# Nanobody design against a Streptomyces TetR family regulator

The target was a TetR family transcriptional regulator C-terminal domain-containing protein from Streptomyces.

Target sequence: GTDVTMLAAEGLSATERLRAHFAAQASRTSTTGVEYGCLLMTMASEGPTVGDEVGDVVRRSLAAWVGVLAPVIEEGQRSGEITSQEPASDLAAFLIDAFEGAGLRGKATRDEDAAMRSLGLALNAIKA

Starting nanobody, numbered sequentially rather than by an antibody scheme: QVQLQESGGGLVQAGGSLRLSCAVSGIIDDDYIMYWYRQAPGKQRELVAIISSDGGTGYADSAKGRFTISRDNTKNTVYLQMDNLKPEDTAVYYCNASEGADYYWGQGTQVTVSS

Predicted structure:
Amino acid sequence: GTDVTMLAAEGLSATERLRAHFAAQASRTSTTGVEYGCLLMTMASEGPTVGDEVGDVVRRSLAAWVGVLAPVIEEGQRSGEITSQEPASDLAAFLIDAFEGAGLRGKATRDEDAAMRSLGLALNAIKA
Amino acid sequence: QVQLQESGGGLVQAGGSLRLSCAVSGIIDDDYIMYWYRQAPGKQRELVAIISSDGGTGYADSAKGRFTISRDNTKNTVYLQMDNLKPEDTAVYYCNASEGADYYWGQGTQVTVSS
């Protein structure tokens, strides 16, 4: 499930909470052998070849993740910390894309910092 | 070139305390965010604590109430005070600094908590 501990951290700004959240996600790999973020994005890329029940889980999981990030992004937009005027849900999806896409690339290239580096670039883009 | 050096690890009895330090050298703006991670044998690296440039903090559930992260910008050093240590805290502890897209790791310091 989505761990919101860092998203609620007092004393951190909105973008700091977003970065901390993804840092925590980057360190969360199940010892049961499944990295749910990577598996989730792999299943999403398979689309129609993965039955409707699996597709529903993927859709709900991604929607839930967007749902916990969007309020933090909205807070950053209201404070001026995030200058982008795009809908917060779209910005949340953008951050997830940067993190998960680079995470997948990093597995292929053996670069364990790829996800957090790309997330950092995405955060810079929405703060500018 | 930014370099991070952890120190302060060692062997300690359960219930004891240790203070880890992460010294930051090289040219870095004061805007960097510092993280402490740990990695126990056979496990994935996990985030322990974060401190922002302004001193705001966040903690993983496993660290809350026992660990305190702090920073001294005059010494460019970040600390992790670990109290009431338990054998499950045994791990290599790493500091990490982030500034924009830049991402720097220390070499790690071993913490071993005996029962």

All structures and binding effects described here were computed, not measured in a laboratory.

## CDR3 and the neighbouring loops

The S98R variant was predicted to bind far more poorly than the starting nanobody, which remained the working design. Binder S98, in CDR3, had only grazed target R19, and with arginine there the complex had no reliable pose. A long, positively charged side chain beside another arginine plausibly brought both crowding and repulsion.

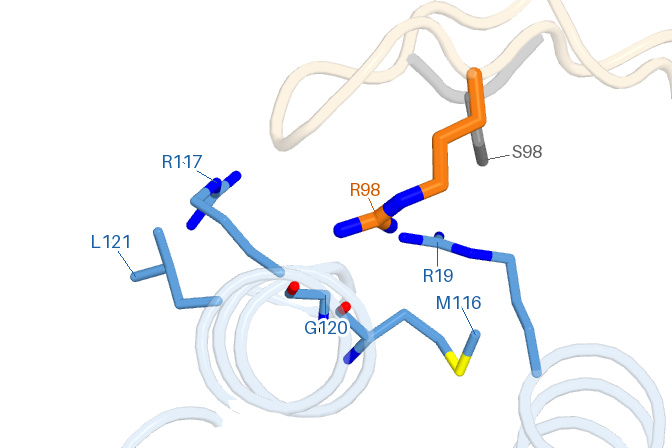
S98R laid onto the earlier design's pose near target R19, M116, R117, G120 and L121, with the old side chain gray, the new one orange and target residues blue. Here and below, any dashes link polar atoms that lie close in one sampled model; only those that persist from model to model count as bonds in the text.

Swapping in I33E/Y35H/I50H/G100F gave a much weaker predicted binder, with no settled placement on the target. In CDR1, I33 had brushed target E16 and R19, while Y35 lay against R19 and A23. I50 in CDR2 had covered target A20, and G100 in CDR3 had skimmed R19, G120 and N124. The variant made several packing residues more polar and put a ring where there had been no side chain. Either could have hurt, and the set was dropped.

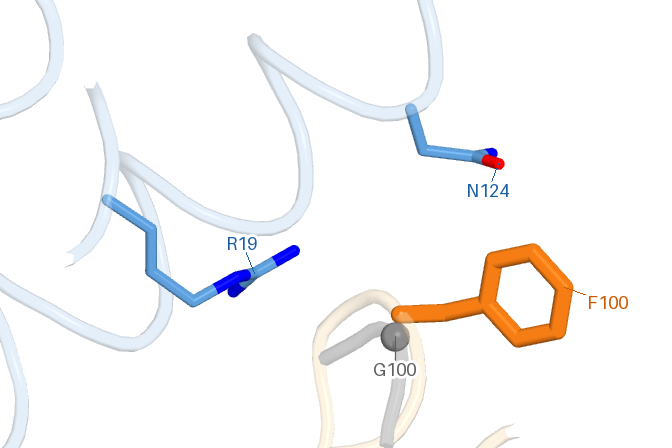
G100F with target R19 and N124.

Grafting Y35F onto the working design left its modelled grip about the same. Phenylalanine rested on target R19 and A23 just as tyrosine had, suggesting that the hydroxyl contributed little. Elsewhere, binder R45 gained a salt bridge to target E112 and binder D61 a hydrogen bond to target T5, while binder Y37 came away from target S27. With no net benefit, tyrosine stayed.

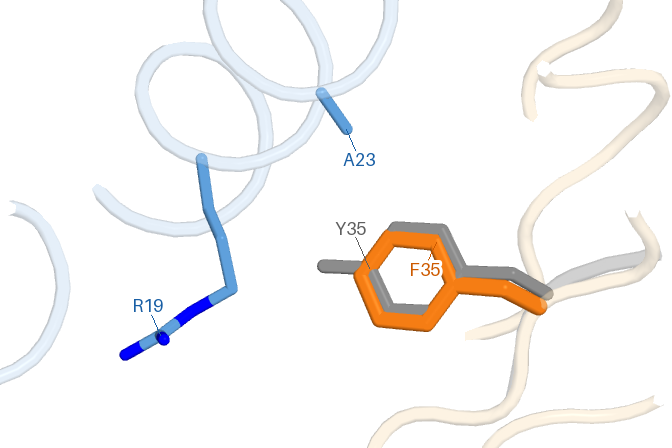
Y35F with target R19 and A23.

For G56Y/S98A/Y103F, the prediction was far poorer binding, and the variant was set aside. G56 in CDR2 had lain lightly against target G11 and L12, binder S98 had been near R19, and Y103 in CDR3 had packed on D113 and M116. No dependable pose remained to show what replaced these contacts. Two mutations merely removed hydroxyls, whereas G56Y added a large ring beside a target loop, but their effects could not be separated.

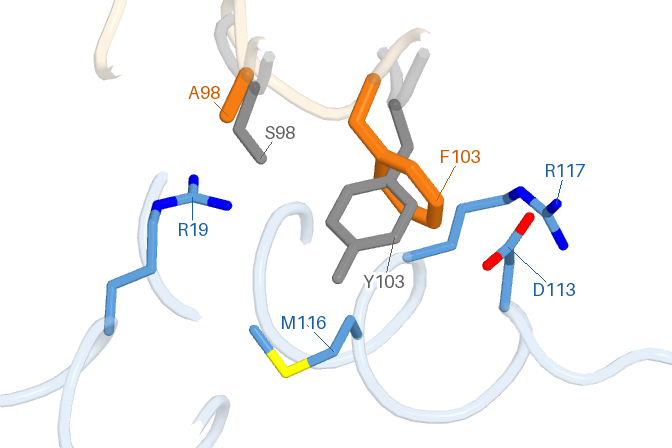
Y103F and S98A with target R19, D113, M116 and R117.

## CDR2 and its partners in CDR3

With S52Y/T57R/G100Y swapped in, the nanobody was expected to be a far weaker binder and could not be placed with confidence. In CDR2, S52 had sat against target E16, and T57 had grazed A9, E10 and L12. Every replacement was much larger than the original, including the tyrosine at binder position 100 near target R19. The added bulk may have held the surfaces apart, and none of it was kept.

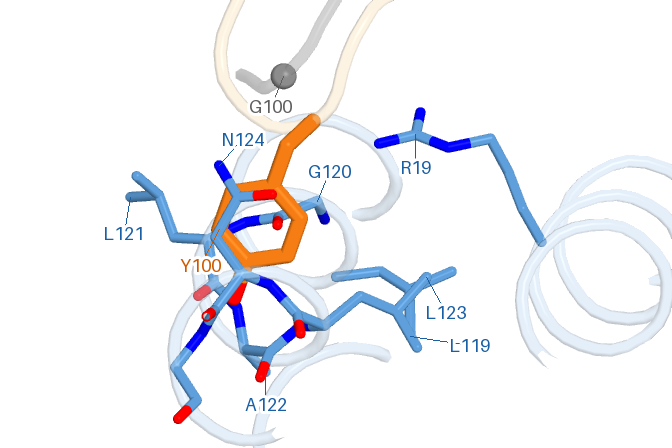
G100Y laid onto the earlier design's pose, with target R19 and L119 through A125.

Adding S52N/G58H/A101T/Y103F sharply loosened the predicted grip, so the working design stood. Binder G58 had skimmed target M6, A9 and L12, and binder A101 had packed against L121. Besides altering the contacts made by binder S52 and Y103, the variant put a ring in place of that glycine and a branched, polar group in place of the alanine. Crowding was a reasonable guess, but the pose was too uncertain to locate it.

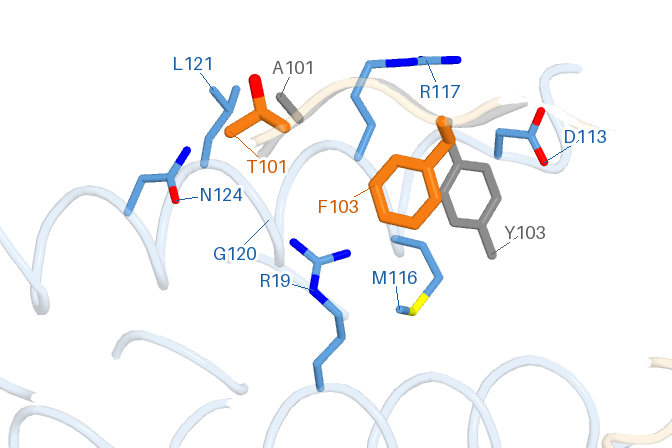
Y103F and A101T laid onto the earlier design's pose, with target R19, D113, M116, R117, G120, L121 and N124.

Modelling S52H/G100H/Y103F suggested much poorer binding, again without a credible pose, and it was rejected. Histidines replaced the small binder residues facing target E16 and R19, where rings may not have fitted. Y103F had now appeared in several unsuccessful variants, but always alongside enlarged small residues, so its own effect remained unknown.

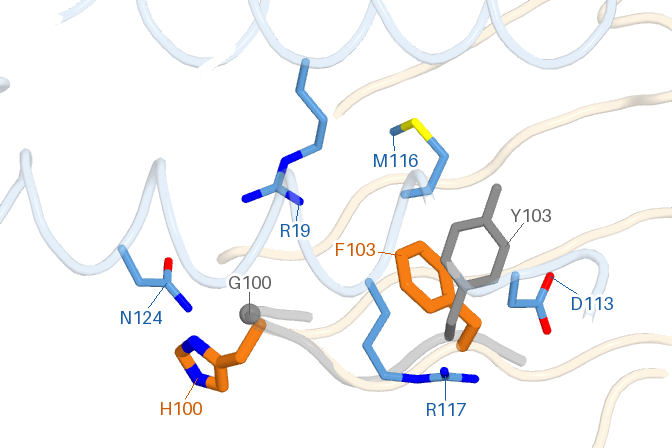
Y103F and G100H with target R19, D113, M116, R117 and N124.

Swapping in S52D alone produced a far weaker predicted binder, and serine was retained. The packing against target E16 gave way to an unresolved complex. Aspartate would have placed a negative charge beside that glutamate. Since tyrosine, asparagine and histidine had also fared badly here, albeit with other mutations, limited room may have mattered as well as charge.

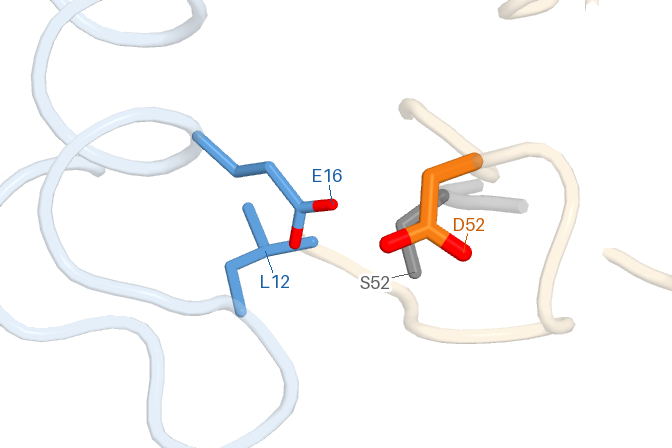
S52D with target L12 and E16.

## CDR1

Grafting on I33L improved the modelled grip, and this variant became the working design. Where isoleucine had only brushed target E16 and R19, leucine packed against both. Leucine branches one carbon farther from the backbone, which probably let it settle on the aliphatic stretches of these charged side chains. Binder E99 also gained a hydrogen bond to target N124. The salt bridge from binder R45 to target E112 appeared and the contact of binder Y37 with target S27 disappeared, but both shifts had accompanied Y35F without benefit.

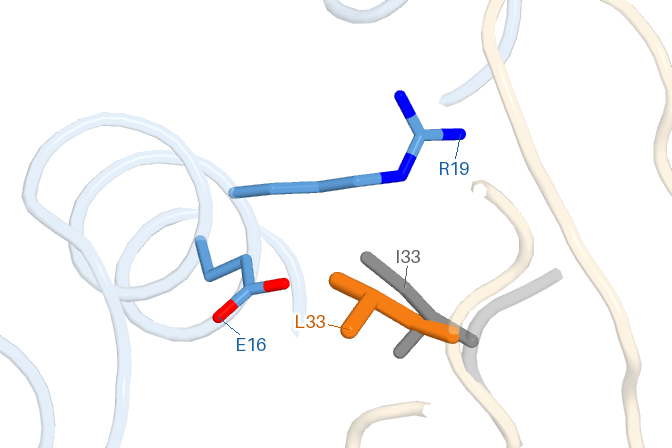
I33L with target E16 and R19.

Y32N was predicted to leave binding essentially unchanged and was not adopted. Neither tyrosine nor asparagine at this CDR1 position held a steady contact with the target. The hydrogen bond from binder E99 to target N124 vanished at no evident cost, suggesting that it had not been central to the gain from I33L.

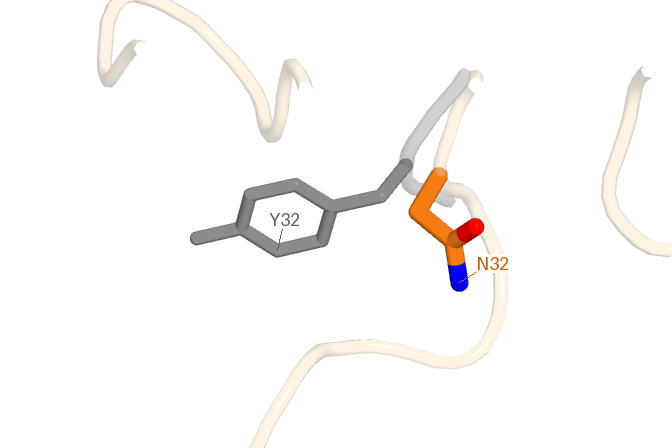
Y32N, with no target residue close enough to be drawn.

## The loops around target R19 and M116

Swap in S53R/S98N/Y103L and the result was a stronger predicted binder, so all three mutations were carried forward. Position 53 in CDR2 made no lasting target contact with either side chain. Binder S98 had by now formed a hydrogen bond to target R19, and asparagine preserved it with a compact, neutral group. Binder L103 packed on target M116 and R117, where tyrosine had packed on D113 and M116. Leucine may have fitted the methionine and the arginine's carbon chain better, though this variant could not apportion credit. The bond from binder E99 to target N124 was lost here too.

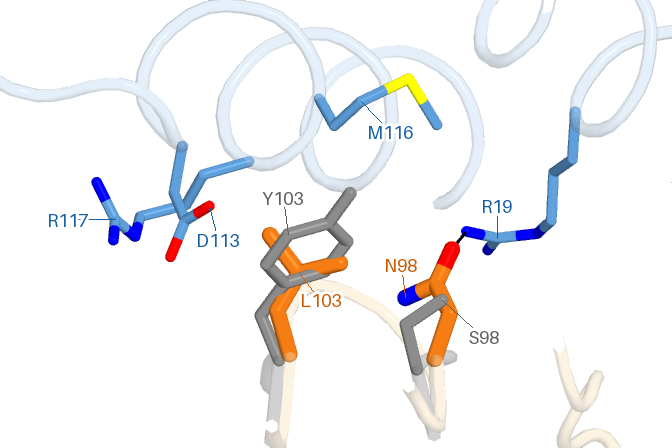
Y103L and S98N with target R19, D113, M116 and R117.

Introducing D31E/G56Q/A101D greatly weakened the computed grip and left no trustworthy pose, so it was discarded. D31 in CDR1 had been in faint contact with target K127, and binder G56 with G11 and L12. Binder A101 had rested on target L121. Burying a carboxylate against that leucine would probably have been costly, although the other mutations may have contributed.

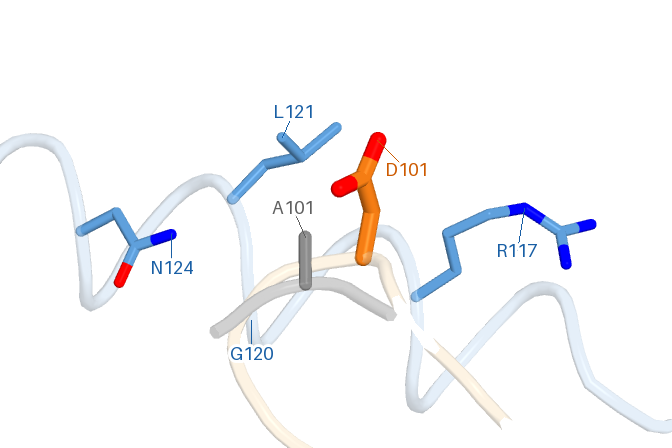
A101D with target R117, G120, L121 and N124.

Y32N, tried on the updated working design, again gave about the same predicted binding and was left out. The position still had no steady target contact. Binder I50 picked up packing on target M6 while binder L103 lost its contact with R117, with no clear net effect.

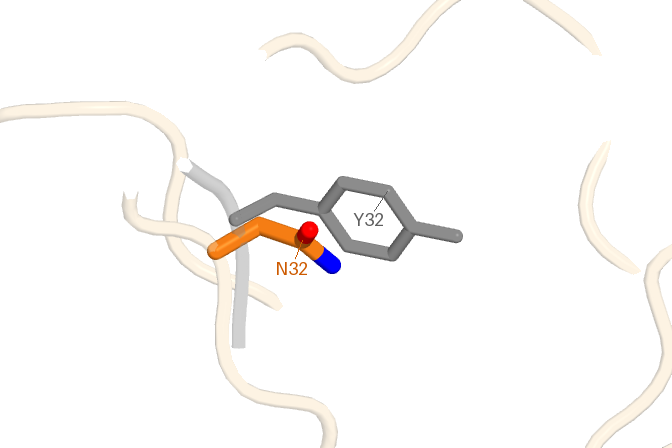
Y32N on the updated design, with no target residue near enough to be shown.

Swapping tyrosine back in with L103Y made a weaker predicted binder, so leucine stayed. Tyrosine kept the contact with target M116 but not R117, and binder framework residue W105 stopped packing on target D113. This reversal isolated position 103 and supported a real contribution from leucine. The longer, rigid ring may have suited this stretch of helix less well and disturbed the nearby tryptophan.

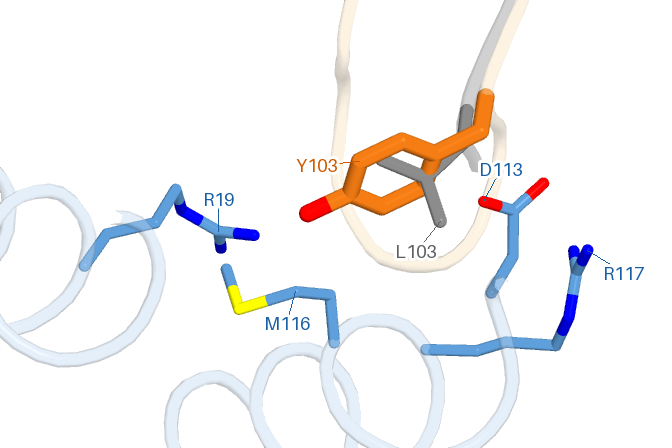
L103Y with target R19, D113, M116 and R117.

## CDR2 and the short side chains of CDR3

Grafting D54K onto the working design loosened its expected grip, and it was not taken up. Neither residue at this CDR2 position touched the target consistently, so the contacts did not explain the decline.

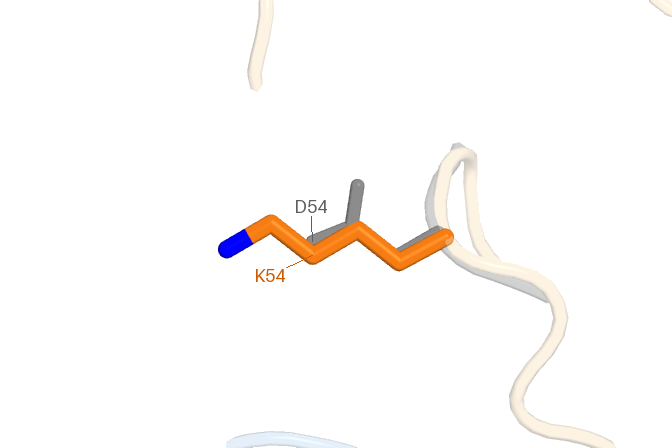
D54K, with no target residue within drawing range.

The prediction for S52P/G56N/A101L was far poorer binding with no convincing pose, and the working design was unchanged. Binder S52 had been lightly touching target L12 and E16, and binder G56 had been near G11 and L12. Proline and the loss of glycine could both have reshaped CDR2. Leucine at binder position 101 was chemically compatible with target L121 but may have been too large for the space alanine occupied.

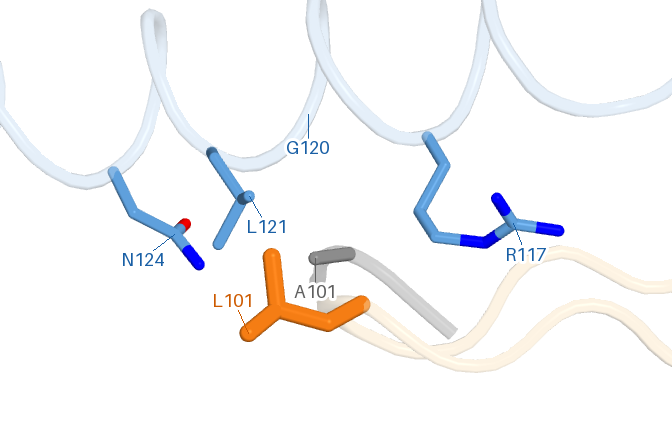
A101L with target R117, G120, L121 and N124.

With Y35R/G56E/T57L/G100K, the nanobody ended up a much weaker binder in the model, lacking a defined pose, and the mutations were dropped. Binder Y35 had covered target A23, while G56 and T57 had bordered the target loop from A9 to L12. The backbone of binder G100 had been hydrogen bonded to target R19. Placing arginine and lysine near R19 risked repulsion, and replacing both glycines risked crowding, but no single cause was isolated.

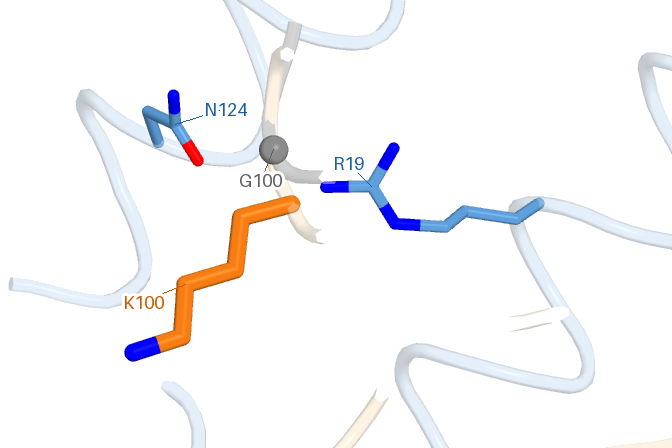
G100K laid onto the earlier design's pose, with target R19 and N124.

## The periphery of CDR1 and CDR2

Grafting on I28T/Y32N/M34V/D54K improved the predicted grip, and the variant became the working design. None of the original residues had steadily contacted the target, and among their replacements only N32 reached it, grazing E16. Binder N98 now packed on target R19. Alone, Y32N had been neutral and D54K unfavorable, so the gain presumably came from I28T, M34V or the combination. An indirect change in loop shape was possible, but the contacts offered little explanation.

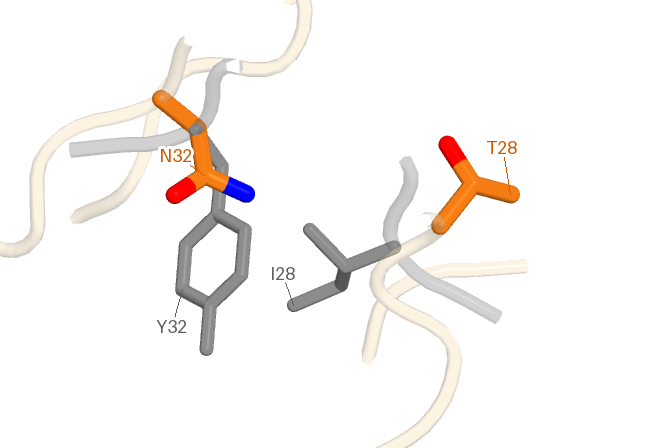
Y32N and I28T, with no target residue close enough to be drawn.

## What the target wants

That last variant was the best overall, with a confidently modelled interface and far better predicted binding than the start. It carried I28T/Y32N/I33L/M34V/S53R/D54K/S98N/Y103L.

Final sequence: QVQLQESGGGLVQAGGSLRLSCAVSGITDDDNLVYWYRQAPGKQRELVAIISRKGGTGYADSAKGRFTISRDNTKNTVYLQMDNLKPEDTAVYYCNANEGADLYWGQGTQVTVSS

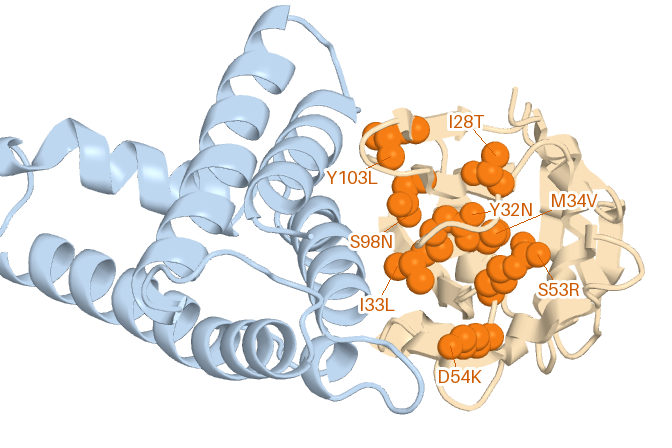
The whole final complex, with the target pale blue, the binder pale orange and side chains that differ from the start shown as orange spheres.

The predictions favored close, largely nonpolar packing along two helical stretches of the target. On the first, binder L33 covered E16 and R19, I50 covered A20 and nearby L12, and Y35 covered A23, with phenylalanine tolerated at 35. Binder L47 lay on A23 and A24 and made a backbone hydrogen bond to S27. Target R19 also met compact, neutral N98 and the backbone of G100. On the second stretch, binder A101 fitted against G120 and L121, L103 against D113, M116 and R117, and W105 packed on and hydrogen bonded to D113. The leucines at 33 and 103 had the clearest individual support.

Salt bridges joined binder D31 to target K127 and binder R45 to target E112. Binder D61 remained close to the like-charged target D3, a possible liability that no mutation tested.

The predictions disfavored arginine at binder position 98, beside target R19, and aspartate at 52, beside target E16. They also favored keeping binder S52, G56, G100 and A101 small. Every variant that replaced one of these lost its pose, though for the last three the evidence came only from combined mutations.